# Mutating a nanobody against an archaeal transcription elongation factor

The starting design was a nanobody (VHH) of 116 residues that had no settled place on its target, a transcription elongation factor from Candidatus Bathyarchaeota archaeon. Modelling could not say with confidence where it sat or which residues it touched. Every structure and binding outcome described here was computed, and none was measured.

Target sequence, possibly a single domain of the protein: MGGRKRRRKIIKRLPKRIPSVFTCPNCDSKSVTVEIDRKQEKAIVKCGNCGIWAEVPSPPIYEEVHAFNKFVDLYYANKVVAPKA

Starting nanobody: QVQLQESGGGLVQPGGSLRLSCAASGDISSFYAMGWYRQSPGKQRELVATIFRSGDRNHVYSVKGRFTISRENAKNAWYLQMNSLKPEDTGVYYCHAAYSYEDQSWGQGTQVTVSS

Predicted complex (target, then binder):
Amino acid sequence: MGGRKRRRKIIKRLPKRIPSVFTCPNCDSKSVTVEIDRKQEKAIVKCGNCGIWAEVPSPPIYEEVHAFNKFVDLYYANKVVAPKA
Amino acid sequence: QVQLQESGGGLVQPGGSLRLSCAASGDISSFYAMGWYRQSPGKQRELVATIFRSGDRNHVYSVKGRFTISRENAKNAWYLQMNSLKPEDTGVYYCHAAYSYEDQSWGQGTQVTVSS
């Protein structure tokens, strides 16, 4: 059976994902990334430029942008691990 | 309650190398981040490098390409390899570990002096 029907089950992930990168509230560099641990329902949000980071809650329905927004809240509350101490 | 102890500091000439070690009194595999800070006279303690539980590493711009953080979970230790040292790297180096902002541990510091 050649060529008459499309095969739709072959590729589960077609396009390469582009990692989400966010602007750091501390240094203004576009260097903040989010690592989600689905098992623990937590995420680490960290800036690759200035090094601030925090752990935030990450329920299963939340995406990287939700973790980033919580991280920004923590930053303005002075509750992130800071590059100067 | 986890206690951290630095070692490996000393006096070295510009261009030289040192390897700092941090020994922890307990299991480090659960820390979210482990790192190194340094303090120059008259300044606040500042971040040098971090290694996250995932294995991701971050080095501040001024040390990129010269310093490398690494860890050995089985030995409850992490390290800072410092190459191509400059006089501006002089300071007290502290190891640091954290589960969160509220749950951080600091070592007592080891002196690094880069001087001709």
């Amino acid at each position: 059976m050649g060529g008459r029907k499309r095969r739709r089950k072959i590729i589960k992930r077609l396009p390469k994902r582009i990692p989400s990168v966010f602007t750091c509230p501390n240094c203004d560099s576009k260097s903040v990334t989010v690592e989600i641990d689905r098992k623990q329902e937590k995420a680490i949000v960290k800036c690759g430029n200035c090094g601030i980071w925090a752990e935030v809650p990450s329920p299963p329905i939340y995406e990287e942008v939700h973790a980033f927004n919580k991280f920004v809240d923590l930053y303005y509350a002075n509750k992130v691990v800071a590059p100067k101490a | 309650q986890v206690q951290l102890q630095e070692s490996g500091g000393g006096l070295v000439q510009p261009g030289g190398s040192l390897r700092l070690s941090c020994a922890a009194s307990g299991d480090i595999s659960s820390f979210y981040a482990m790192g190194w800070y340094r303090q120059s006279p008259g300044k606040q303690r500042e971040l040098v490098a971090t290694i996250f539980r995932s294995g991701d590493r971050n080095h501040v711009y001024s040390v990129k390409g010269r310093f490398t953080i690494s860890r050995e979970n089985a030995k409850n230790a992490w390290y800072l390899q410092m190459n191509s040292l400059k006089p501006e790297d002089t300071g007290v180096y502290y190891c640091h570990a954290a589960y969160s902002y509220e749950d951080q541990s600091w070592g007592q510091g080891t002196q690094v002096t880069v001087s001709s």

Residues are numbered sequentially along each chain, without an antibody numbering scheme. All mutations were in the nanobody, whose three variable loops are CDR1, CDR2 and CDR3. Each mutant was built from the baseline, the best design up to that point, and compared with it.

## S54D + Y101V

The double mutant S54D + Y101V was expected to hurt binding. It added a negative charge to CDR2 and replaced a CDR3 aromatic ring with a small, branched side chain. Neither design docked reliably, so contacts could not explain the result, and the starting design remained the baseline.

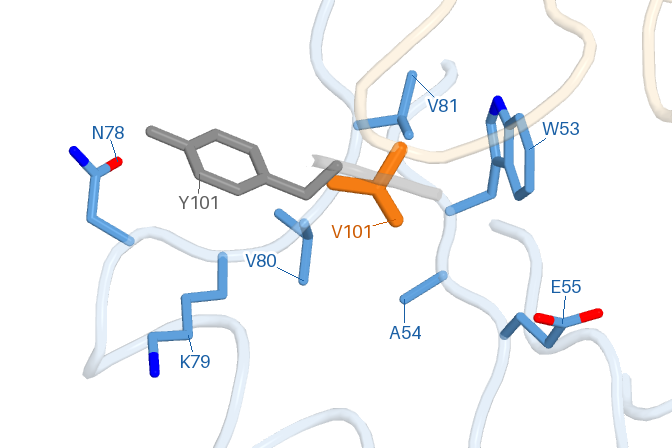
Y101V near target W53, E55 and N78 to V81, with the old side chain gray, the new one orange and target residues blue. The close-ups each come from a single predicted structure, whose polar contacts are dashed; the text counts only contacts that most of the models share.

## S100F

Predicted binding was reduced by S100F, which put a large hydrophobic ring in place of a small CDR3 hydroxyl. Such a ring generally pays off only if it finds a surface to bury against. No dependable interface appeared, and serine stayed.

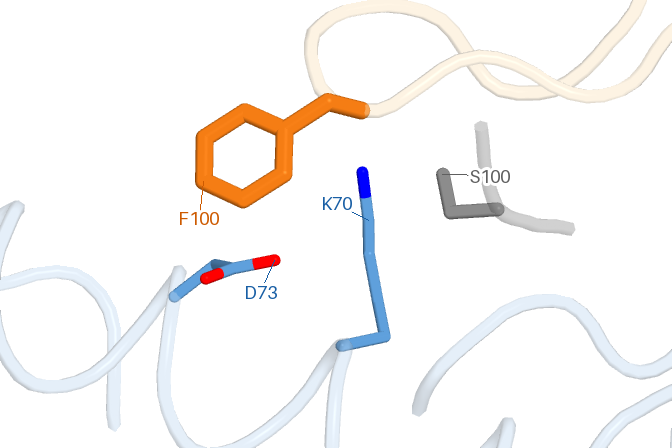
S100F near target K70 and D73, with the old binder laid onto the new pose.

## Y101F

Y101F was computed to be unfavorable. This conservative CDR3 change kept the ring and removed only its hydroxyl. That hinted at a role for the hydroxyl, but with the placement uncertain, no partner could be assigned to it. Tyrosine was retained.

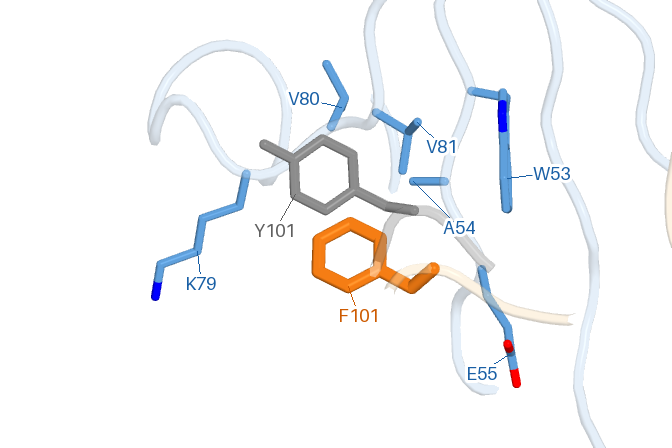
Y101F near target W53, E55 and K79 to V81, with the old binder laid onto the new pose.

## D56R + Y101D

With D56R + Y101D, the modelled interaction got weaker. One mutation reversed a CDR2 charge, while the other turned the CDR3 tyrosine into a short acid. The binding site remained unresolved, neither change could be singled out, and both were dropped.

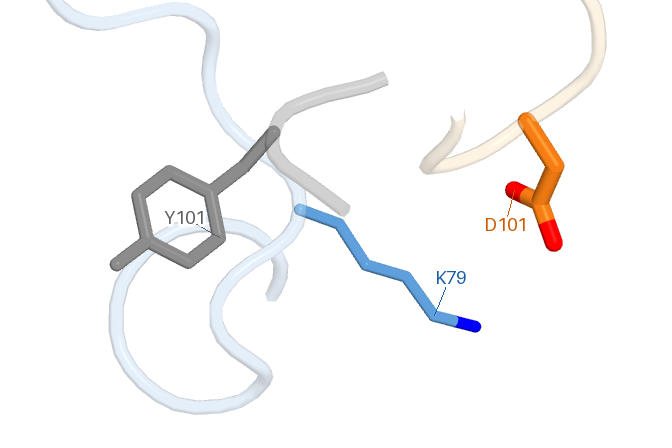
Y101D near target K79, with the old binder laid onto the new pose.

## D56Y

D56Y was expected to reduce affinity. Tyrosine offered CDR2 more surface than aspartate but gave up its negative charge. There were no trustworthy contacts to show whether bulk or charge mattered, and the baseline kept its aspartate.

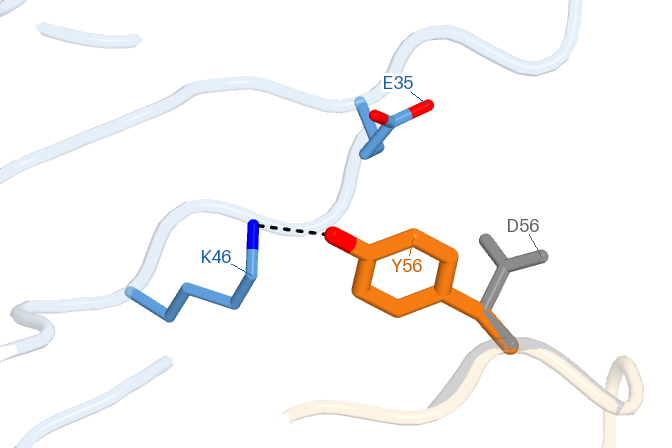
D56Y near target E35 and K46, with the old binder laid onto the new pose.

## Y32K + S100K

The pair Y32K + S100K was computed to be unfavorable. It placed long, positively charged side chains in CDR1 and CDR3, removing an aromatic ring from the former. Lysines can pair with acidic residues, but no convincing complex formed to show such pairing, and the mutant was discarded.

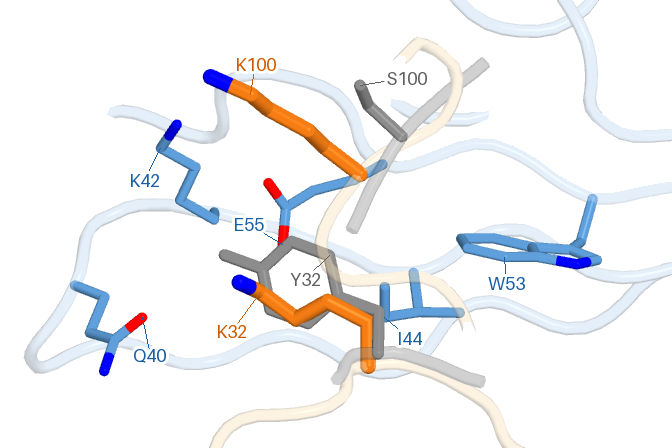
Y32K + S100K near target Q40, K42, I44, W53 and E55.

## Y101D

On its own, Y101D weakened the modelled interaction. Exchanging the CDR3 ring for a carboxylate was therefore a predicted setback even without the accompanying D56R. The docking was still too uncertain to reveal why, and the baseline stood.

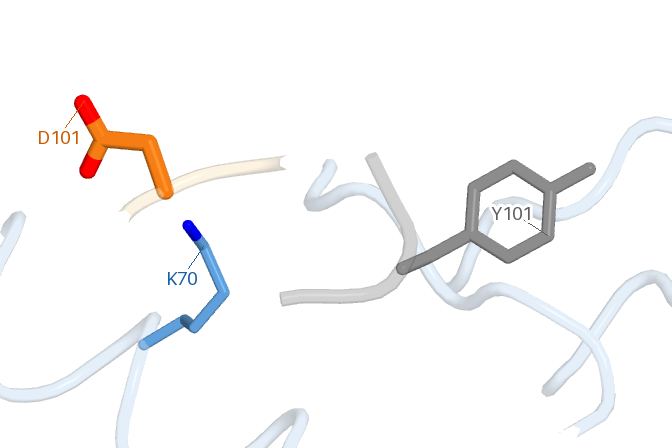
Y101D near target K70, with the old binder laid onto the new pose.

## F52D

F52D was expected to hurt. It replaced a hydrophobic CDR2 ring with a small charged group, which is costly to remove from water. That chemistry offered a possible reason, although no reliable contacts supported it. Phenylalanine was kept.

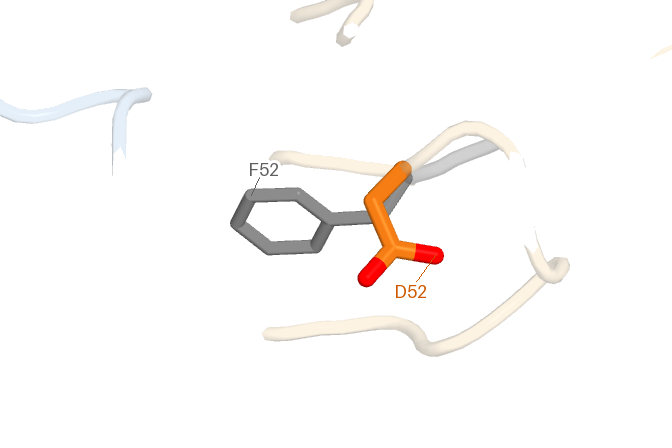
F52D with the old binder laid onto the new pose and no target residue close enough to draw.

## Y101R

For Y101R, predicted binding was reduced. Arginine gave CDR3 a long, positively charged side chain, and the nanobody still had no clear position. Since aspartate had also fared poorly here, simply adding charge of either sign seemed a poor trade for tyrosine, which stayed.

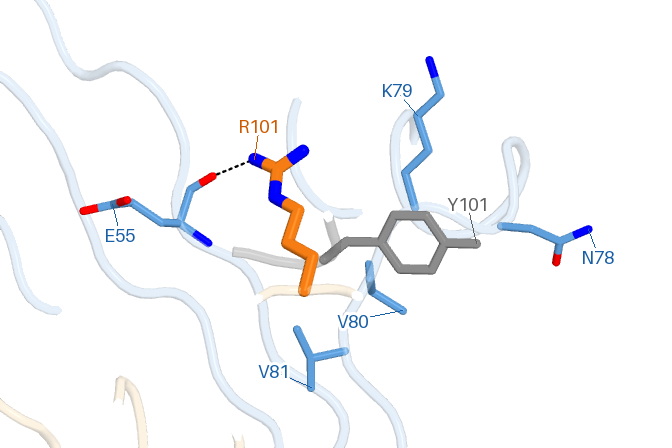
Y101R near target E55 and N78 to V81.

## Y32F + S54Q

Y32F + S54Q was expected to reduce affinity. The CDR1 ring lost its hydroxyl, and a CDR2 serine became a longer polar amide. Both changes altered the opportunities for hydrogen bonding, but the models could not locate any such bond with confidence. Neither was carried forward.

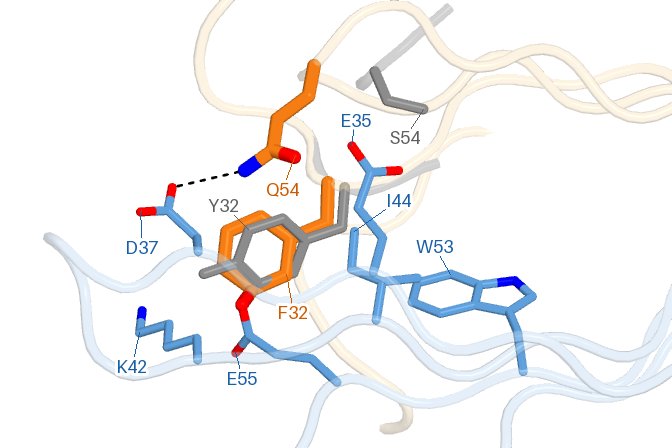
Y32F + S54Q near target E35, D37, K42, I44, W53 and E55.

## Y32W + Y101E

The modelled interaction got weaker with Y32W + Y101E. This mutant enlarged the CDR1 aromatic and made the CDR3 tyrosine acidic. Its orientation on the target stayed ambiguous, leaving the cause unexplained and the baseline unchanged.

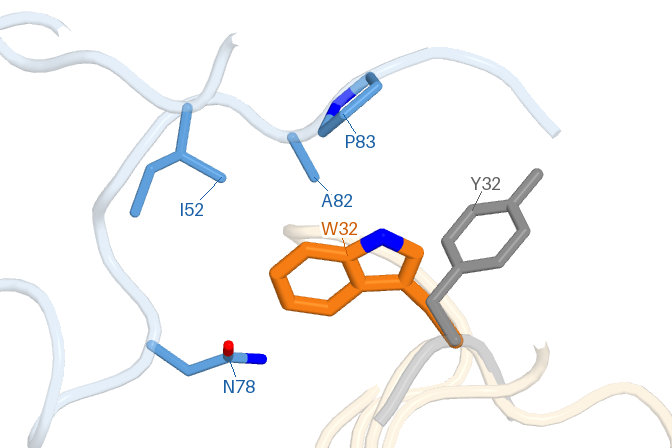
Y32W near target I52, N78, A82 and P83, with the old binder laid onto the new pose.

## N58H + H96G

Together, N58H + H96G were computed to be unfavorable. CDR2 gained an imidazole ring, while the base of CDR3 lost one to glycine, which can loosen a backbone. No credible interface emerged, the two effects could not be separated, and the pair was set aside.

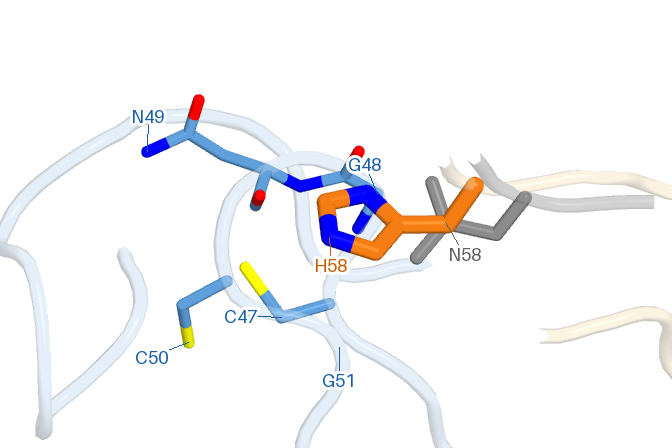
N58H beside target C47, G48, N49, C50 and G51.

## D56S

D56S was expected to hurt binding. Serine kept this CDR2 position small and polar while removing its charge. Both single substitutions here had now fared worse than aspartate, suggesting that the acid was useful, though no firm contacts showed how. Aspartate remained.

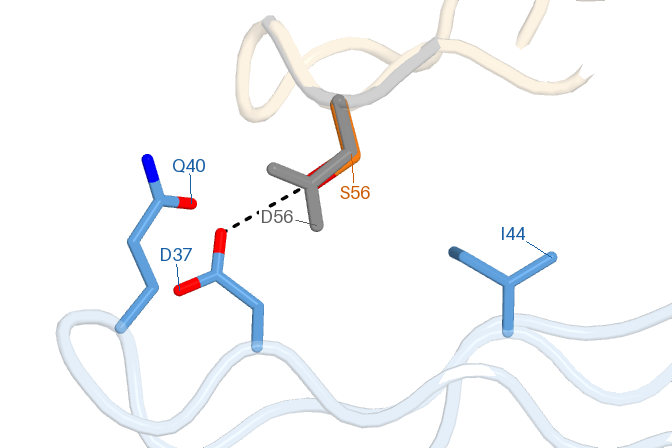
D56S near target D37, Q40 and I44, with the old binder laid onto the new pose.

## N58H + Y99K

Predicted binding was greatly improved by N58H + Y99K, and this mutant became the baseline. Where the starting design had been impossible to place, the nanobody now adopted a well-defined position. Its H58, in CDR2, hydrogen-bonded to the backbone of target G48 and lay against target N49, C50 and G51. Histidine plausibly suited this loop because it combines a flat face with hydrogen-bonding atoms, and glycines leave the backbone accessible.

The nanobody's K99, in CDR3, only grazed target W53 and E55. Even so, the gain could not be credited to histidine alone. N58H had also been part of an unfavorable pair, and removing the bulky tyrosine at 99 might have mattered as much as any new contact.

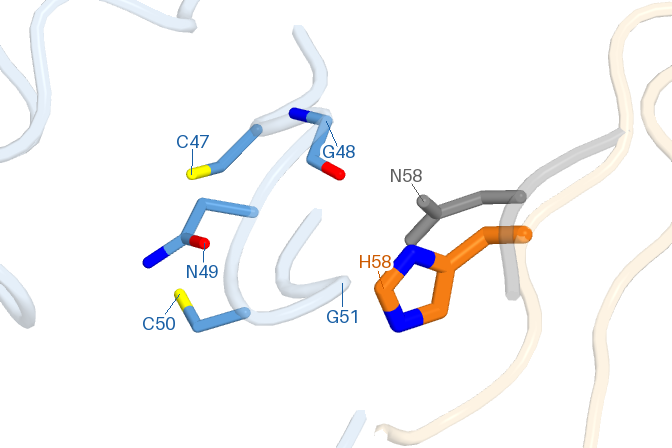
N58H against the target loop around C47, G48, N49, C50 and G51.

## Y32L

Y32L left predicted binding essentially unchanged. In the baseline, this CDR1 tyrosine hydrogen-bonded to target D37 and rested against target I44, W53 and E55. Leucine kept only the contacts with W53 and E55.

Elsewhere, nanobody Y37 gained contact with target P83, and nanobody L47 with target G51. Meanwhile, nanobody R53 lost its salt bridge to target D37, and H58 lost touch with target C50. The gains and losses may have roughly cancelled, suggesting that the ring at 32 was dispensable. The baseline kept tyrosine.

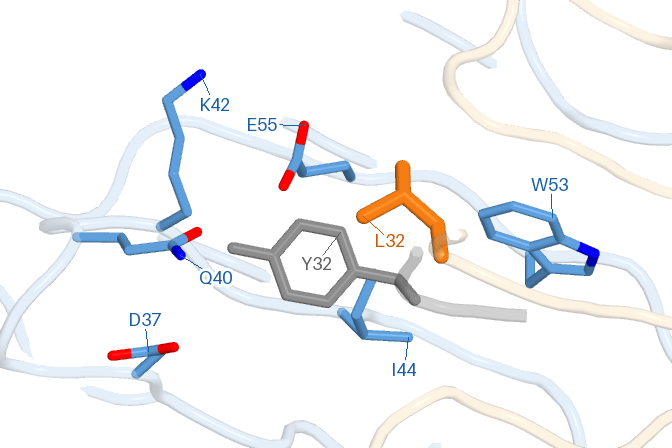
Y32L near target D37, K42, I44, W53 and E55.

## Y32M + F52N

Y32M + F52N was computed to be strongly unfavorable. In the baseline, the nanobody's F52 in CDR2 nestled against target I44, K46 and W53, a largely nonpolar patch on the target's strands, and its Y32 also reached I44 and W53. With flexible methionine and polar asparagine replacing both rings, the defined binding position disappeared.

Because leucine had been tolerated at 32, the loss of F52 was a plausible cause, but this mutant did not isolate it. Both mutations were rejected.

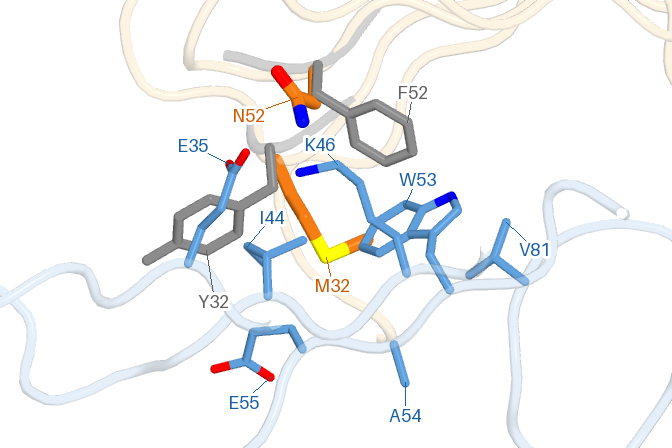
Y32M + F52N near target E35, I44, K46, W53 and E55, with the mutant laid onto the earlier design's pose.

## Y101E

With Y101E, the modelled interaction got much weaker. The CDR3 tyrosine had hydrogen-bonded to the backbone of target N78 and lain along target K79, V80 and V81. With glutamate, the nanobody could no longer be placed reliably.

A flexible acid was probably a poor match for a stretch containing two valines, despite the neighboring lysine. A need for both a broad ring and a polar tip would also fit the earlier results at 101, although those came before the interface was defined. Tyrosine stayed.

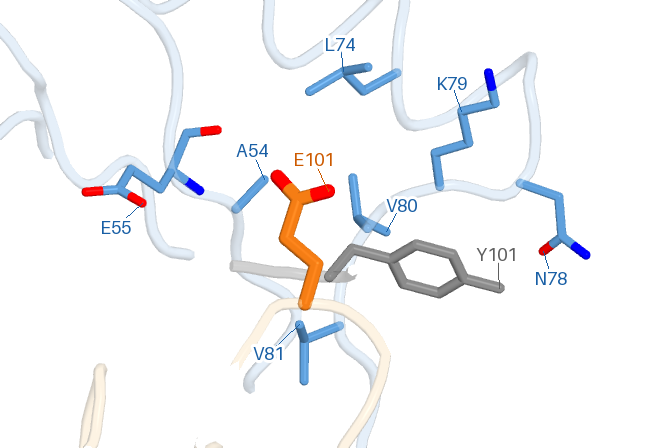
Y101E near target E55, L74 and N78 to V81.

## Y32N

Y32N was expected to enhance affinity and became the new baseline. Asparagine in CDR1 gave up tyrosine's hydrogen bond to target D37 but formed one with target E55, while remaining against target I44 and W53. Nanobody Y37 gained contact with target P83. The salt bridge from nanobody R53 to target D37 was lost, as was the contact between H58 and target C50.

Those three distant changes had also accompanied leucine, which brought no predicted gain. Asparagine's advantage therefore probably came from donating a hydrogen bond to E55 while staying in touch with I44.

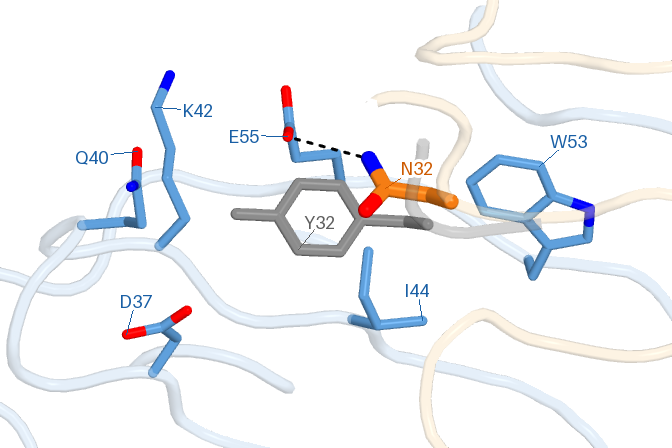
Y32N near target D37, K42, I44, W53 and E55.

## F52W

Predicted binding was reduced by F52W. Phenylalanine at this CDR2 position touched target I44, K46 and W53, whereas tryptophan retained only the last two. The larger ring apparently fitted the patch less well. Alongside the results for aspartate and asparagine, this suggested a preference for a hydrophobic ring of moderate size, and phenylalanine was retained.

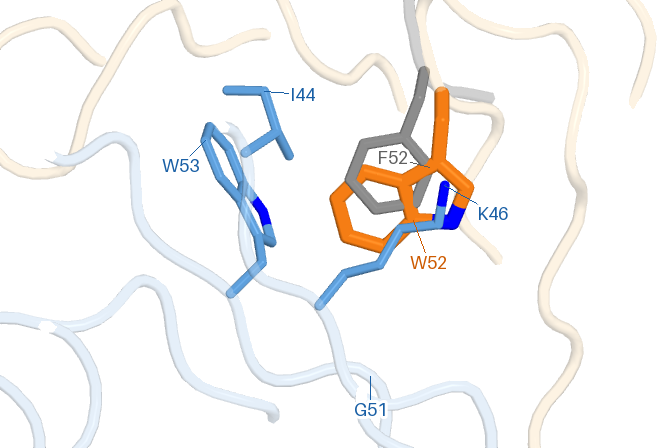
F52W near target I44, K46, G51 and W53.

## The resulting design

The best design carried Y32N + N58H + Y99K. Its predicted binding was greatly improved over the start, and its interface was modelled with confidence.

Final nanobody: QVQLQESGGGLVQPGGSLRLSCAASGDISSFNAMGWYRQSPGKQRELVATIFRSGDRHHVYSVKGRFTISRENAKNAWYLQMNSLKPEDTGVYYCHAAKSYEDQSWGQGTQVTVSS

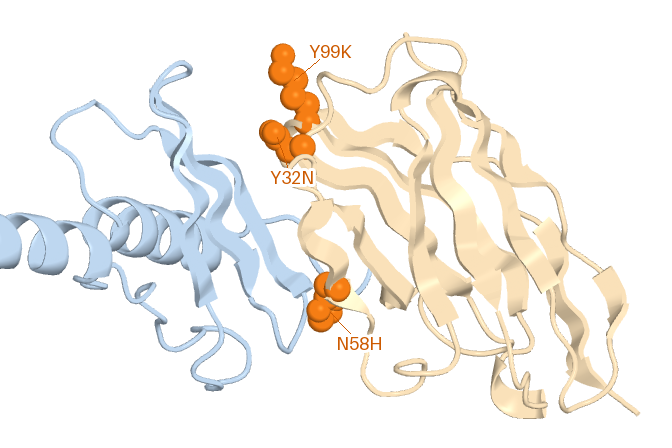
The whole final complex, with the target pale blue, the binder pale orange and the side chains that differ from the start as orange spheres.

## What the predictions favor for this target

The predictions favored covering the target's strand surface around I44, K46 and W53. On the nanobody, this called for phenylalanine at 52, flanked by the small A33 and A98 against target W53, and a compact hydrogen-bond donor at 32 facing target E55. Nanobody S54 hydrogen-bonded to target E35. Nanobody D56 formed a salt bridge with target K46 and was preferred to its tested replacements, despite lying near the like-charged E35.

On the target's loops, the models favored side chains able to lie flat and hydrogen-bond to backbone: nanobody H58 at target G48, and nanobody Y101 at target N78, beside K79 and V80. The predicted benefit of H58 was seen only together with K99.

The framework also held the target's tail. Nanobody Y37, R45 and L47 hydrogen-bonded to the backbone of target A82, A85 and P83, respectively. Nanobody E46 paired with target K84, which nanobody Q44 also touched, and nanobody W106 met target A85. Mutations never tested these framework positions.

The predictions argued against replacing the tyrosine at 101, especially with a charged residue, against making 52 polar or larger, and against removing the acid at 56. Overall, they favored a snugly fitting ring on the hydrophobic patch, with well-placed hydrogen bonds around it.